The target was the GRAM domain-containing protein from an Aerophobetes bacterium.

Target sequence: MQLRQGEDELQSGKVTIKEFTVKGKSSKEMLEKLEGTLYLTNYRLVMAREVPSGEPRVIFEFPLGALQNAETKGVFGKILNFEADLSQMHTAAKEKRPELKKGFAKFSVKIHDVQTWAGQLSKAIKDRREEM

Starting nanobody, numbered sequentially rather than by an antibody scheme: EVQLVESGGGLVQPGGSLRLSCAASGFTISSFSVSWVRQAPGKGLEWIGRIVLGGGTEYNPSLKSLVTISRDNSKNTLYLQMNSLRAEDTATYYCARDSIFDDSPDIEGLAYWGQGTTVTVSS

Structure prediction before any mutation:
């Protein structure tokens, strides 16, 4: 992943999106085979996946200010939950789907070292808000 | 719940034609890119083509002359028309929807799959 000026990678790891729910909807948009690498920096959270023939595809990118409520789900699971303001999401998709243009969504992702991830993501979100 | 159910497979003679159906539920078929993929016995997955959000179609160049993808939005159903079928077209045929985040035409970006319908081309 290409870093911006003043940007430092804080953590990265293999990730799978398990659940995605937009506030106000009862059904889940499940992406159980969508795998990639999650990158946390001092500016943003980025998930990208490798493709055979090109640059990695950005599945989502959120500035840290768009995120809240990073937490783990259960002590035996590897599930990281966080909430995100979809109006600030960027993707590699040519056109952003209507259901992704606005509102808040909950992401549940499977990742190794989930306690470290939850702690680092929560700290990065807090640090960014305190700088603003 | 997102589901995709293929139908219309069966035994067909070489040179014949067949139309496969993919009934979608839990989402509106015109709101996603939906692909046809096939797997011949003992072979890997082969992408056939897709219909995208705006209604355009994209095809595997090696199969373009043999297939036509269409949809009927009122029935929430995707179709694959196959013509001039050959023995090498014997396969299990799947429909698969992209993720809401990724519109790449590669197989690895397909998030939901049907169980498949089997087509056997034999005399």
């Amino acid at each position: 992943m290409q870093l911006r000026q003043g940007e430092d990678e804080l953590q990265s790891g293999k990730v799978t999106i398990k659940e995605f729910t937009v506030k106000g909807k009862s059904s889940k948009e499940m992406l159980e085979k969508l795998e990639g690498t999650l990158y946390l920096t001092n500016y943003r959270l980025v998930m990208a996946r490798e493709v055979p023939s090109g640059e990695p595809r950005v599945i989502f990118e959120f500035p840290l200010g768009a995120l809240q409520n990073a937490e783990t789900k259960g002590v035996f699971g590897k599930i990281l939950n966080f909430e995100a303001d979809l109006s600030q999401m960027h993707t590699a998709a040519k056109e952003k789907r209507p259901e992704l243009k606005k509102g808040f969504a909950k992401f549940s992702v499977k990742i190794h070292d989930v306690q470290t991830w939850a702690g680092q993501l929560s700290k990065a979100i807090k640090d960014r808000r305190e700088e603003m | 719940e997102v589901q995709l159910v293929e139908s219309g497979g069966g035994l067909v003679q070489p040179g014949g034609s067949l139309r496969l159906s993919c009934a979608a539920s839990g989402f509106t078929i015109s709101s996603f890119s939906v692909s046809w993929v096939r797997q011949a016995p003992g072979k890997g997955l082969e992408w056939i083509g897709r219909i995208v959000l705006g209604g355009g179609t994209e095809y595997n160049p090696s199969l373009k002359s043999l297939v036509t993808i269409s949809r009927d939005n009122s029935k929430n159903t995707l179709y694959l028309q196959m013509n001039s079928l050959r023995a090498e077209d014997t396969a299990t045929y799947y429909c698969a929807r992209d993720s809401i985040f990724d519109d790449s035409p590669d197989i690895e970006g397909l998030a939901y799959w049907g169980q498949g319908t089997t087509v056997t081309v034999s005399s």

Every structure and every effect on binding described here was predicted by computation, not measured.

The first mutant, S104M, was predicted to bind less well than the starting design, which served as the reference. In the binder's CDR3, S104 lay against target R57, and methionine kept that contact. The larger difference was next door, where binder D103 gave up its salt bridge to target R57, its packing on A93 and its hydrogen bond to the K94 backbone, pairing with K96 instead. Binder S99 picked up target L34, but the longer side chain may have cost more by unsettling its neighbour.

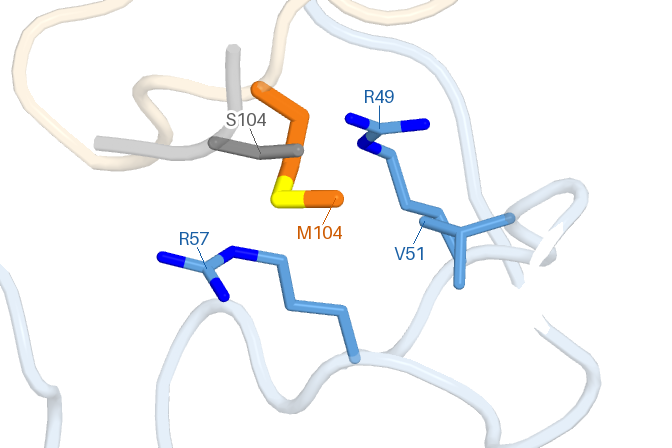
S104M beside target R49, V51 and R57, with the old side chain in gray, the new one in orange and target residues in blue. Dashes in these pictures mark polar contacts in a single prediction; only those that persist from model to model count as bonds in the text.

The computed effect of I100W on binding was negative. Binder I100, also in CDR3, rested against target F20, E29, R97 and L100. Tryptophan kept F20 and R97 but traded the others for M30, E32 and E99, adding a backbone hydrogen bond to E32. Binder D103 again left target A93 and K94 for K96. The bulky indole perhaps fitted only at some expense to the rest of the loop.

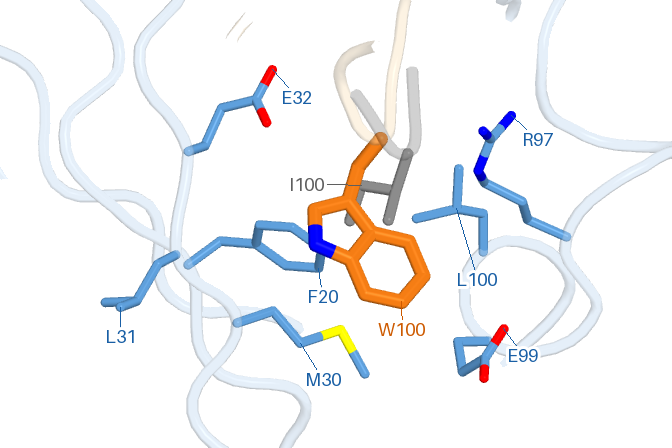
I100W among target F20, M30, E32, R97, E99 and L100.

Against the target, T57I/I100L/E108D was modelled to perform worse than the reference. Binder position 57, in CDR2, made no lasting contact with either side chain, and position 108 stayed at the fringe, near target R49. Leucine at 100 held on to target F20 and R97 but lost E29 and L100. That thinner packing may have contributed, though its effect could not be separated from those of the other mutations.

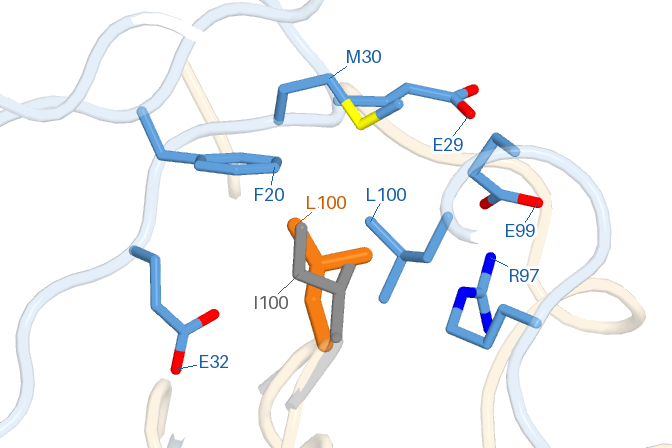
I100L with target F20, E29, R97 and L100.

F32W/S99L/I100A was predicted to destabilize binding severely. In the reference, F32 of the binder's CDR1 leaned on target R97, and binder S99 only grazed target L31 and L34. The mutant enlarged both residues while removing most of the hydrophobic side chain at 100. No reliable arrangement of the complex emerged, so crowding and lost packing both remained conjectures.

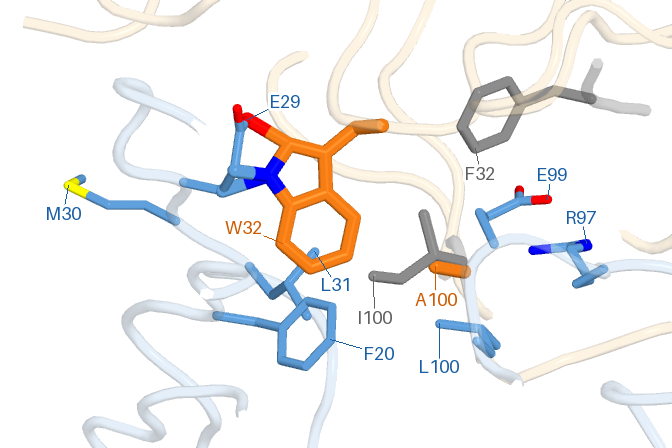
I100A and F32W near target F20, E29, M30 and R97.

I100Y on its own was classed as neutral for predicted affinity and was not kept. Tyrosine preserved the packing on target F20, R97 and L100 and exchanged E29 for M30. It also hydrogen-bonded to target E99 and, through its backbone, to E32 and R97. However, binder F32 came off target R97, binder D103 lost target R57 and A93, and binder R50 approached the similarly charged target K96. Gains and losses apparently cancelled.

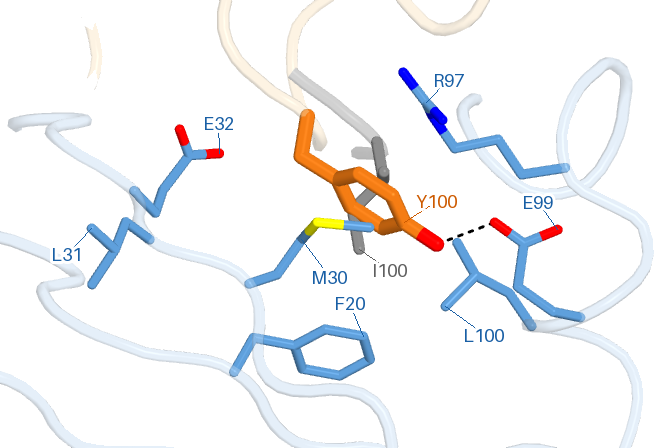
I100Y among target F20, M30, E32, R97, E99 and L100.

D98Q made no appreciable difference to modelled complex formation, so the reference stood. Binder D98 had only brushed target R97, and glutamine found no consistent partner. Binder S99 and E108 gained packing on target L34 and R49, respectively, without evident benefit. The charge at 98 seemed to matter little.

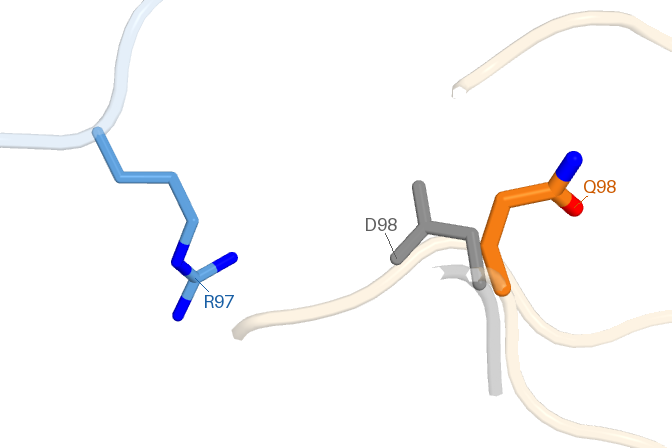
D98Q beside target R97.

The prediction for F32D/S104T/D106N placed it below the reference. These mutations replaced the ring lying on target R97 with a small acid, added a branch beside target R57, and neutralized the aspartate paired with target R49. The mutant could not be positioned with confidence, and the loss could not be assigned to any one change.

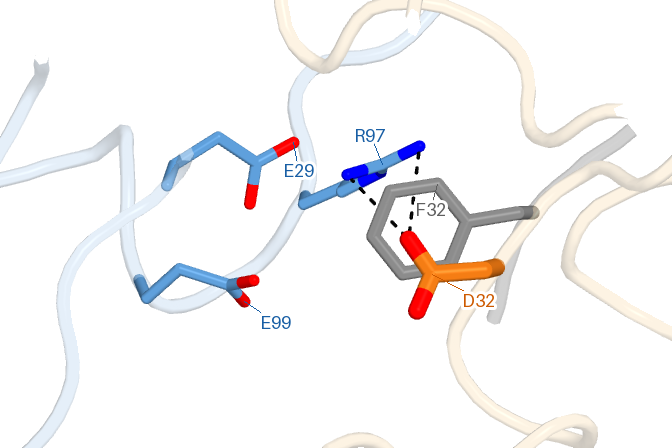
F32D near target E29, R97 and E99.

The expected effect of F32D/F101G/D103E on binding was strongly negative. Binder F101 had filled a hydrophobic pocket lined by target I17, F20, L31, I59, M89, L100 and F107. Glycine would leave that pocket empty and loosen the loop, which made it the natural suspect. Still, the mutant also removed the F32 ring and lengthened the acid paired with target R57, and it gave no dependable structure in which to check the idea.

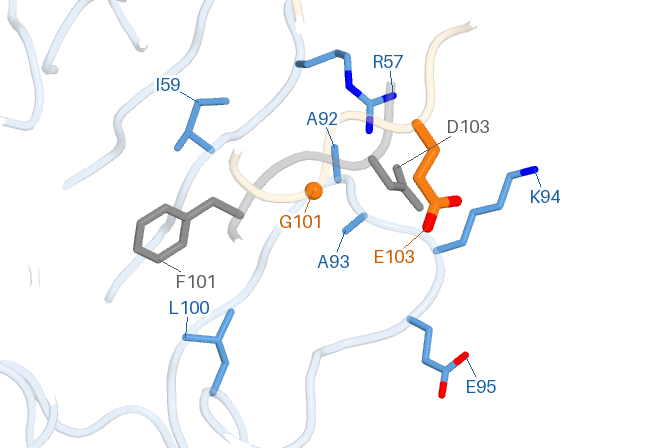
F101G and D103E laid onto the reference pose, with target R57, I59, A93, K94 and L100.

The D103W/D106Y/Y112K form was predicted to perform far worse than the reference. The two binder aspartates had formed salt bridges with target R57 and R49, while binder Y112 lay on target M30 and hydrogen-bonded to its backbone. Replacing two acids with large rings and adding a lysine plausibly suited this arginine-rich surface poorly, although the binding mode was too uncertain to confirm it.

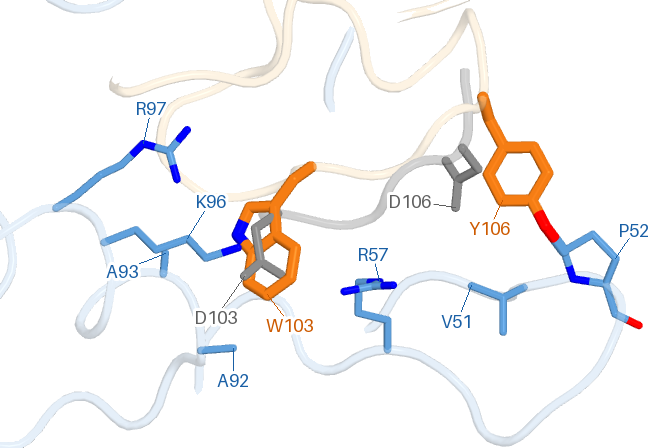
D103W and D106Y near target V51, P52, R57, A93 and K96.

For D98Y, the computed verdict on binding was neutral, and the mutation was not carried forward. Like glutamine, tyrosine made no persistent contact with the target. Binder S99 gained packing on target L34, while binder D103 lost its salt bridge to target R57. Tolerance of such different side chains suggested that position 98 lay outside the working interface.

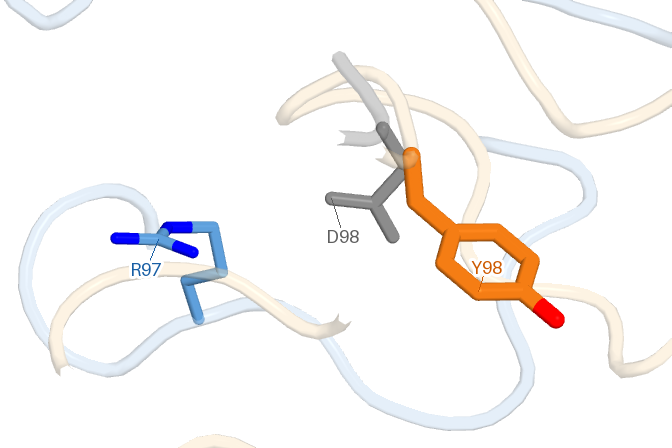
D98Y beside target R97.

D102Q/D103H/G109D was classed as sharply reducing predicted affinity. Binder D102 had bridged target R49 and R57 and touched I59, and binder D103 had also paired with R57. The mutant removed both charges and put an acid in place of a glycine that skimmed target R49. With no trustworthy model of the complex, lost salt bridges could not be distinguished from a need for glycine at 109.

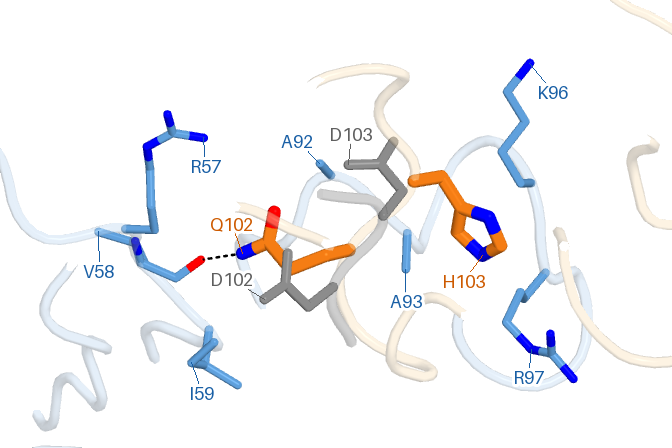
D103H and D102Q near target R57, I59, A93 and K96.

D106T brought a large gain in predicted complex formation and became the new reference. Threonine gave up the salt bridge to target R49 and only grazed R57, but the binder shifted on the target. The backbones of binder F101 and E108 now hydrogen-bonded to target T91 and R49, respectively, and binder Y112 to target E32. Meanwhile binder D102 lost target R49 and I59, and D103 lost its bridge to target R57. Since threonine itself touched so little, the benefit probably came from the new seating, even at the price of several ion pairs.

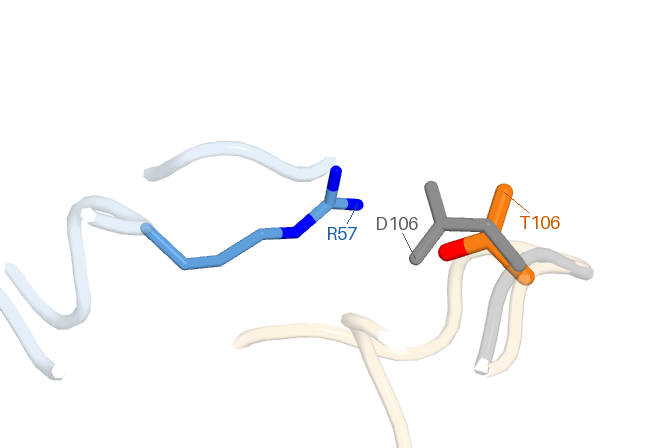
D106T beside target R57, with the old binder laid onto the new pose.

Modelling put I100Y/F101Y/L110Q far below the D106T reference. Binder F101 had been enclosed by target F20, E32, I59, M89, L100 and F107, a mostly nonpolar setting where a hydroxyl could be costly to bury. Binder I100 had lain on target F20, M30 and E32, while L110 scarcely reached target R49. I100Y had been neutral alone, but before the shift, so it could not be cleared. The mutant had no well-defined placement to settle the question.

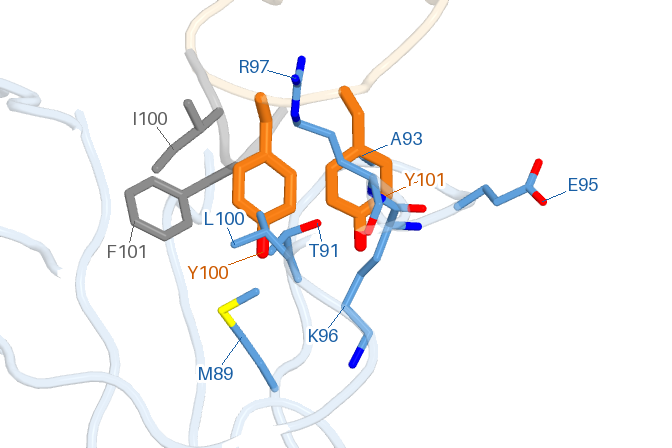
F101Y and I100Y laid onto the reference pose, with target M89, T91, A93, R97 and L100.

The predicted effect of D98N/I100L/E108D on binding was positive, and this mutant, retaining D106T, became the reference. Binder N98 stayed clear of the target. Leucine at 100 kept the isoleucine's contacts and added target R97 and L100. The shorter acid at 108 kept its backbone bond to target R49 and its packing on R57, while settling against V51 and S53 and hydrogen-bonding to both the side chain and backbone of S53. Binder S99 and F101 also gained target L34, and binder I107 gained target P52.

I100L and E108D had both appeared in an earlier losing mutant. The shifted pose may have made them useful, but the accompanying mutation also differed, and neither was tested alone.

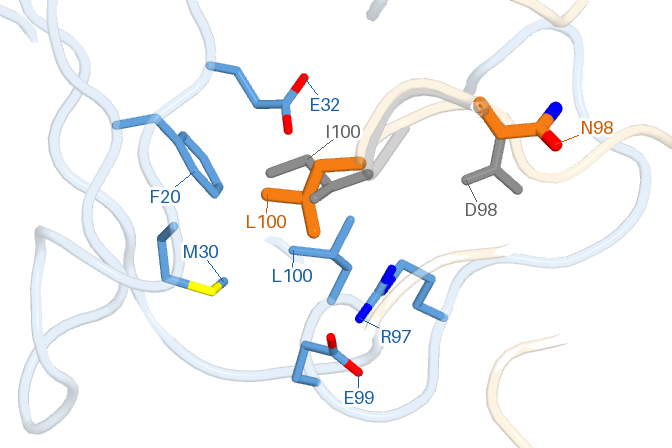
I100L and D98N with target F20, M30, E32, R97 and L100.

Against the target, the T106S form was computed to perform on a par with the reference, and threonine was retained. Both small hydroxyl side chains made only glancing contact with target R57. Binder L100 lost its contact with target L100 without an evident penalty, and the threonine methyl group appeared dispensable.

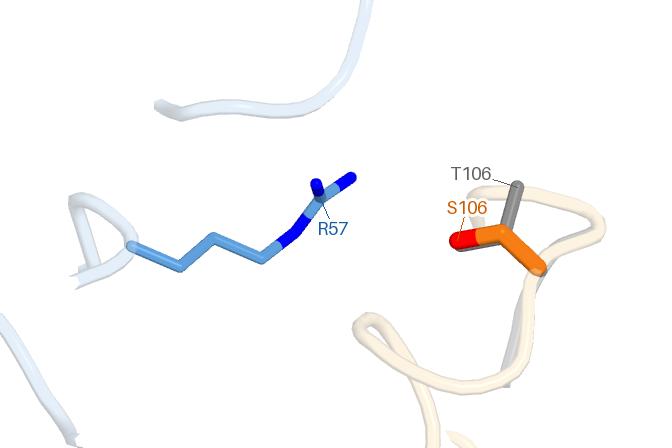
T106S beside target R57.

S31D was predicted to be destabilizing for binding. This CDR1 residue hydrogen-bonded to target R97 through its backbone, and aspartate kept that bond while adding a salt bridge to target K28. Binder F101, however, lost its packing on target E32. The contacts did not clearly explain the result, though a peripheral ion pair may fail to repay the cost of stripping water from its charges.

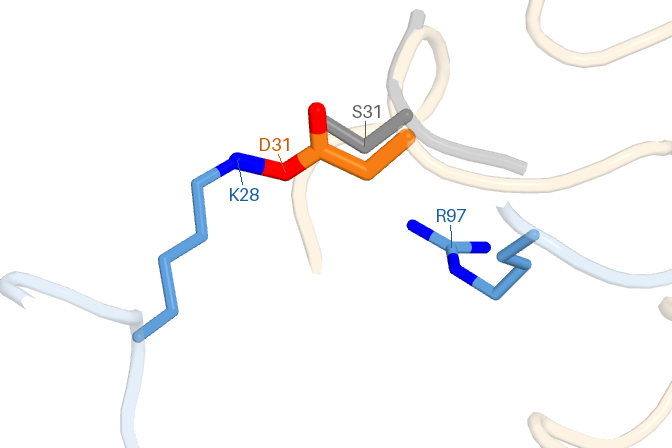
S31D with target K28 and R97.

G109Q was classed as greatly lowering predicted affinity. The binder's glycine had only skirted target R49 and R57, whereas glutamine lay against R57. Around it, binder I107 lost target P52, D108 lost its bond to the target S53 backbone, and F101 lost target L34. New contacts formed from binder F101 to the target A93 backbone and from binder D103 to target K96, but that lysine also came near the positive charge of binder R50. A side chain at 109 seemed to push the loop out of its favourable fit.

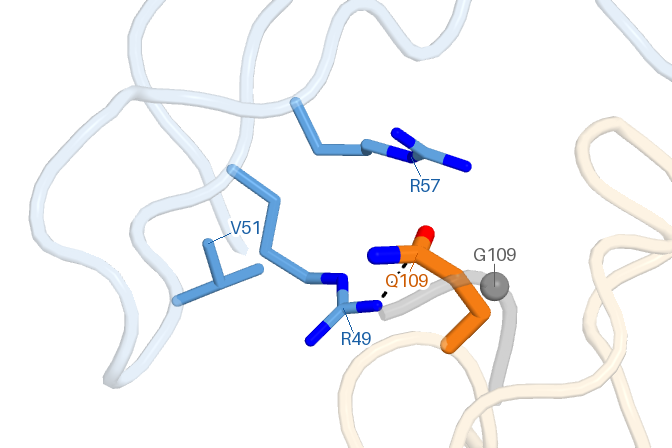
G109Q near target R49, V51 and R57.

For modelled complex formation, D108Y meant a heavy loss. Tyrosine kept the backbone bond to target R49, added one to R57 and still lay against V51 and R57, but every contact with target S53 disappeared. Binder I107 also came off target P52, and binder S99 and F101 off target L34. The ring presumably could not reproduce the compact hydrogen bonding of aspartate, and the disturbance spread along CDR3.

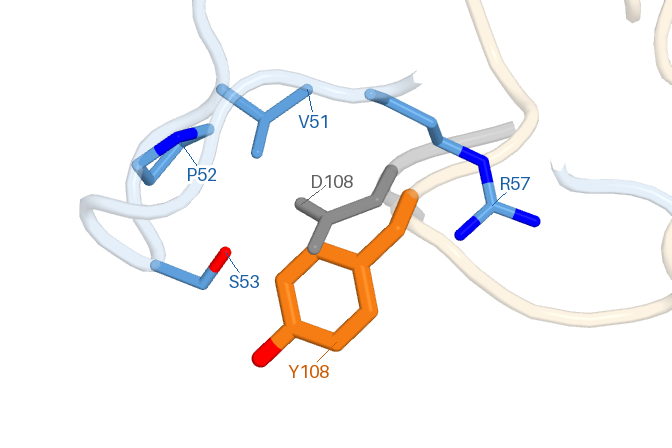
D108Y with target V51, P52, S53 and R57.

The best design overall was D98N/I100L/D106T/E108D, which had a confidently modelled interface and was predicted to bind far better than the starting nanobody.

Final sequence: EVQLVESGGGLVQPGGSLRLSCAASGFTISSFSVSWVRQAPGKGLEWIGRIVLGGGTEYNPSLKSLVTISRDNSKNTLYLQMNSLRAEDTATYYCARNSLFDDSPTIDGLAYWGQGTTVTVSS

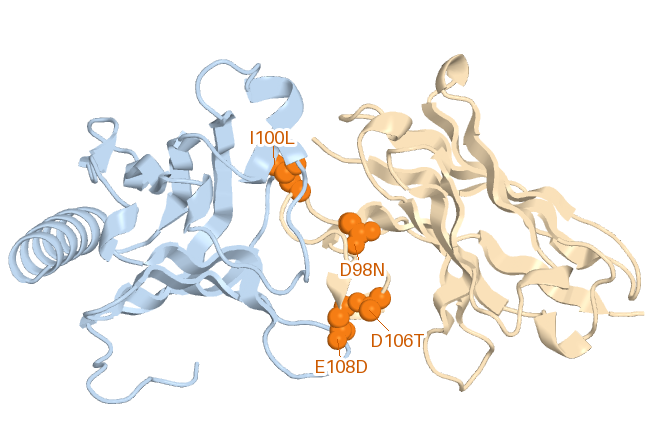
The final complex, with the target in pale blue, the binder in pale orange and the D98N/I100L/D106T/E108D side chains as orange spheres.

The predictions favoured a binder that worked mainly through CDR3, with a hydrophobic pair at its centre. Binder F101 filled the pocket formed by target I17, F20, L34, I59, M89 and F107, and both mutants that replaced it fared very badly, though each carried other changes. Position 100 suited a substantial hydrophobic side chain against target F20, M30 and R97. The best design had leucine there, while in the starting background tyrosine was tolerated and tryptophan was unfavourable.

Around that core, the models preferred compact residues: threonine or serine at 106, aspartate at 108 to hydrogen-bond with target S53, and glycine at 109. Binder D102 and S104 engaged target R57, binder R97 and Y112 held target E32, and binder S31 and F32 rested on target R97, although most of these were never tested singly. Position 98 was permissive. The changes to avoid were methionine at 104, bulk at 108 or 109, an acid at 31 and, probably, any loss of the nonpolar ring at 101. Extra salt bridges were no guarantee of better predicted binding, which appeared to depend more on how the whole loop was seated.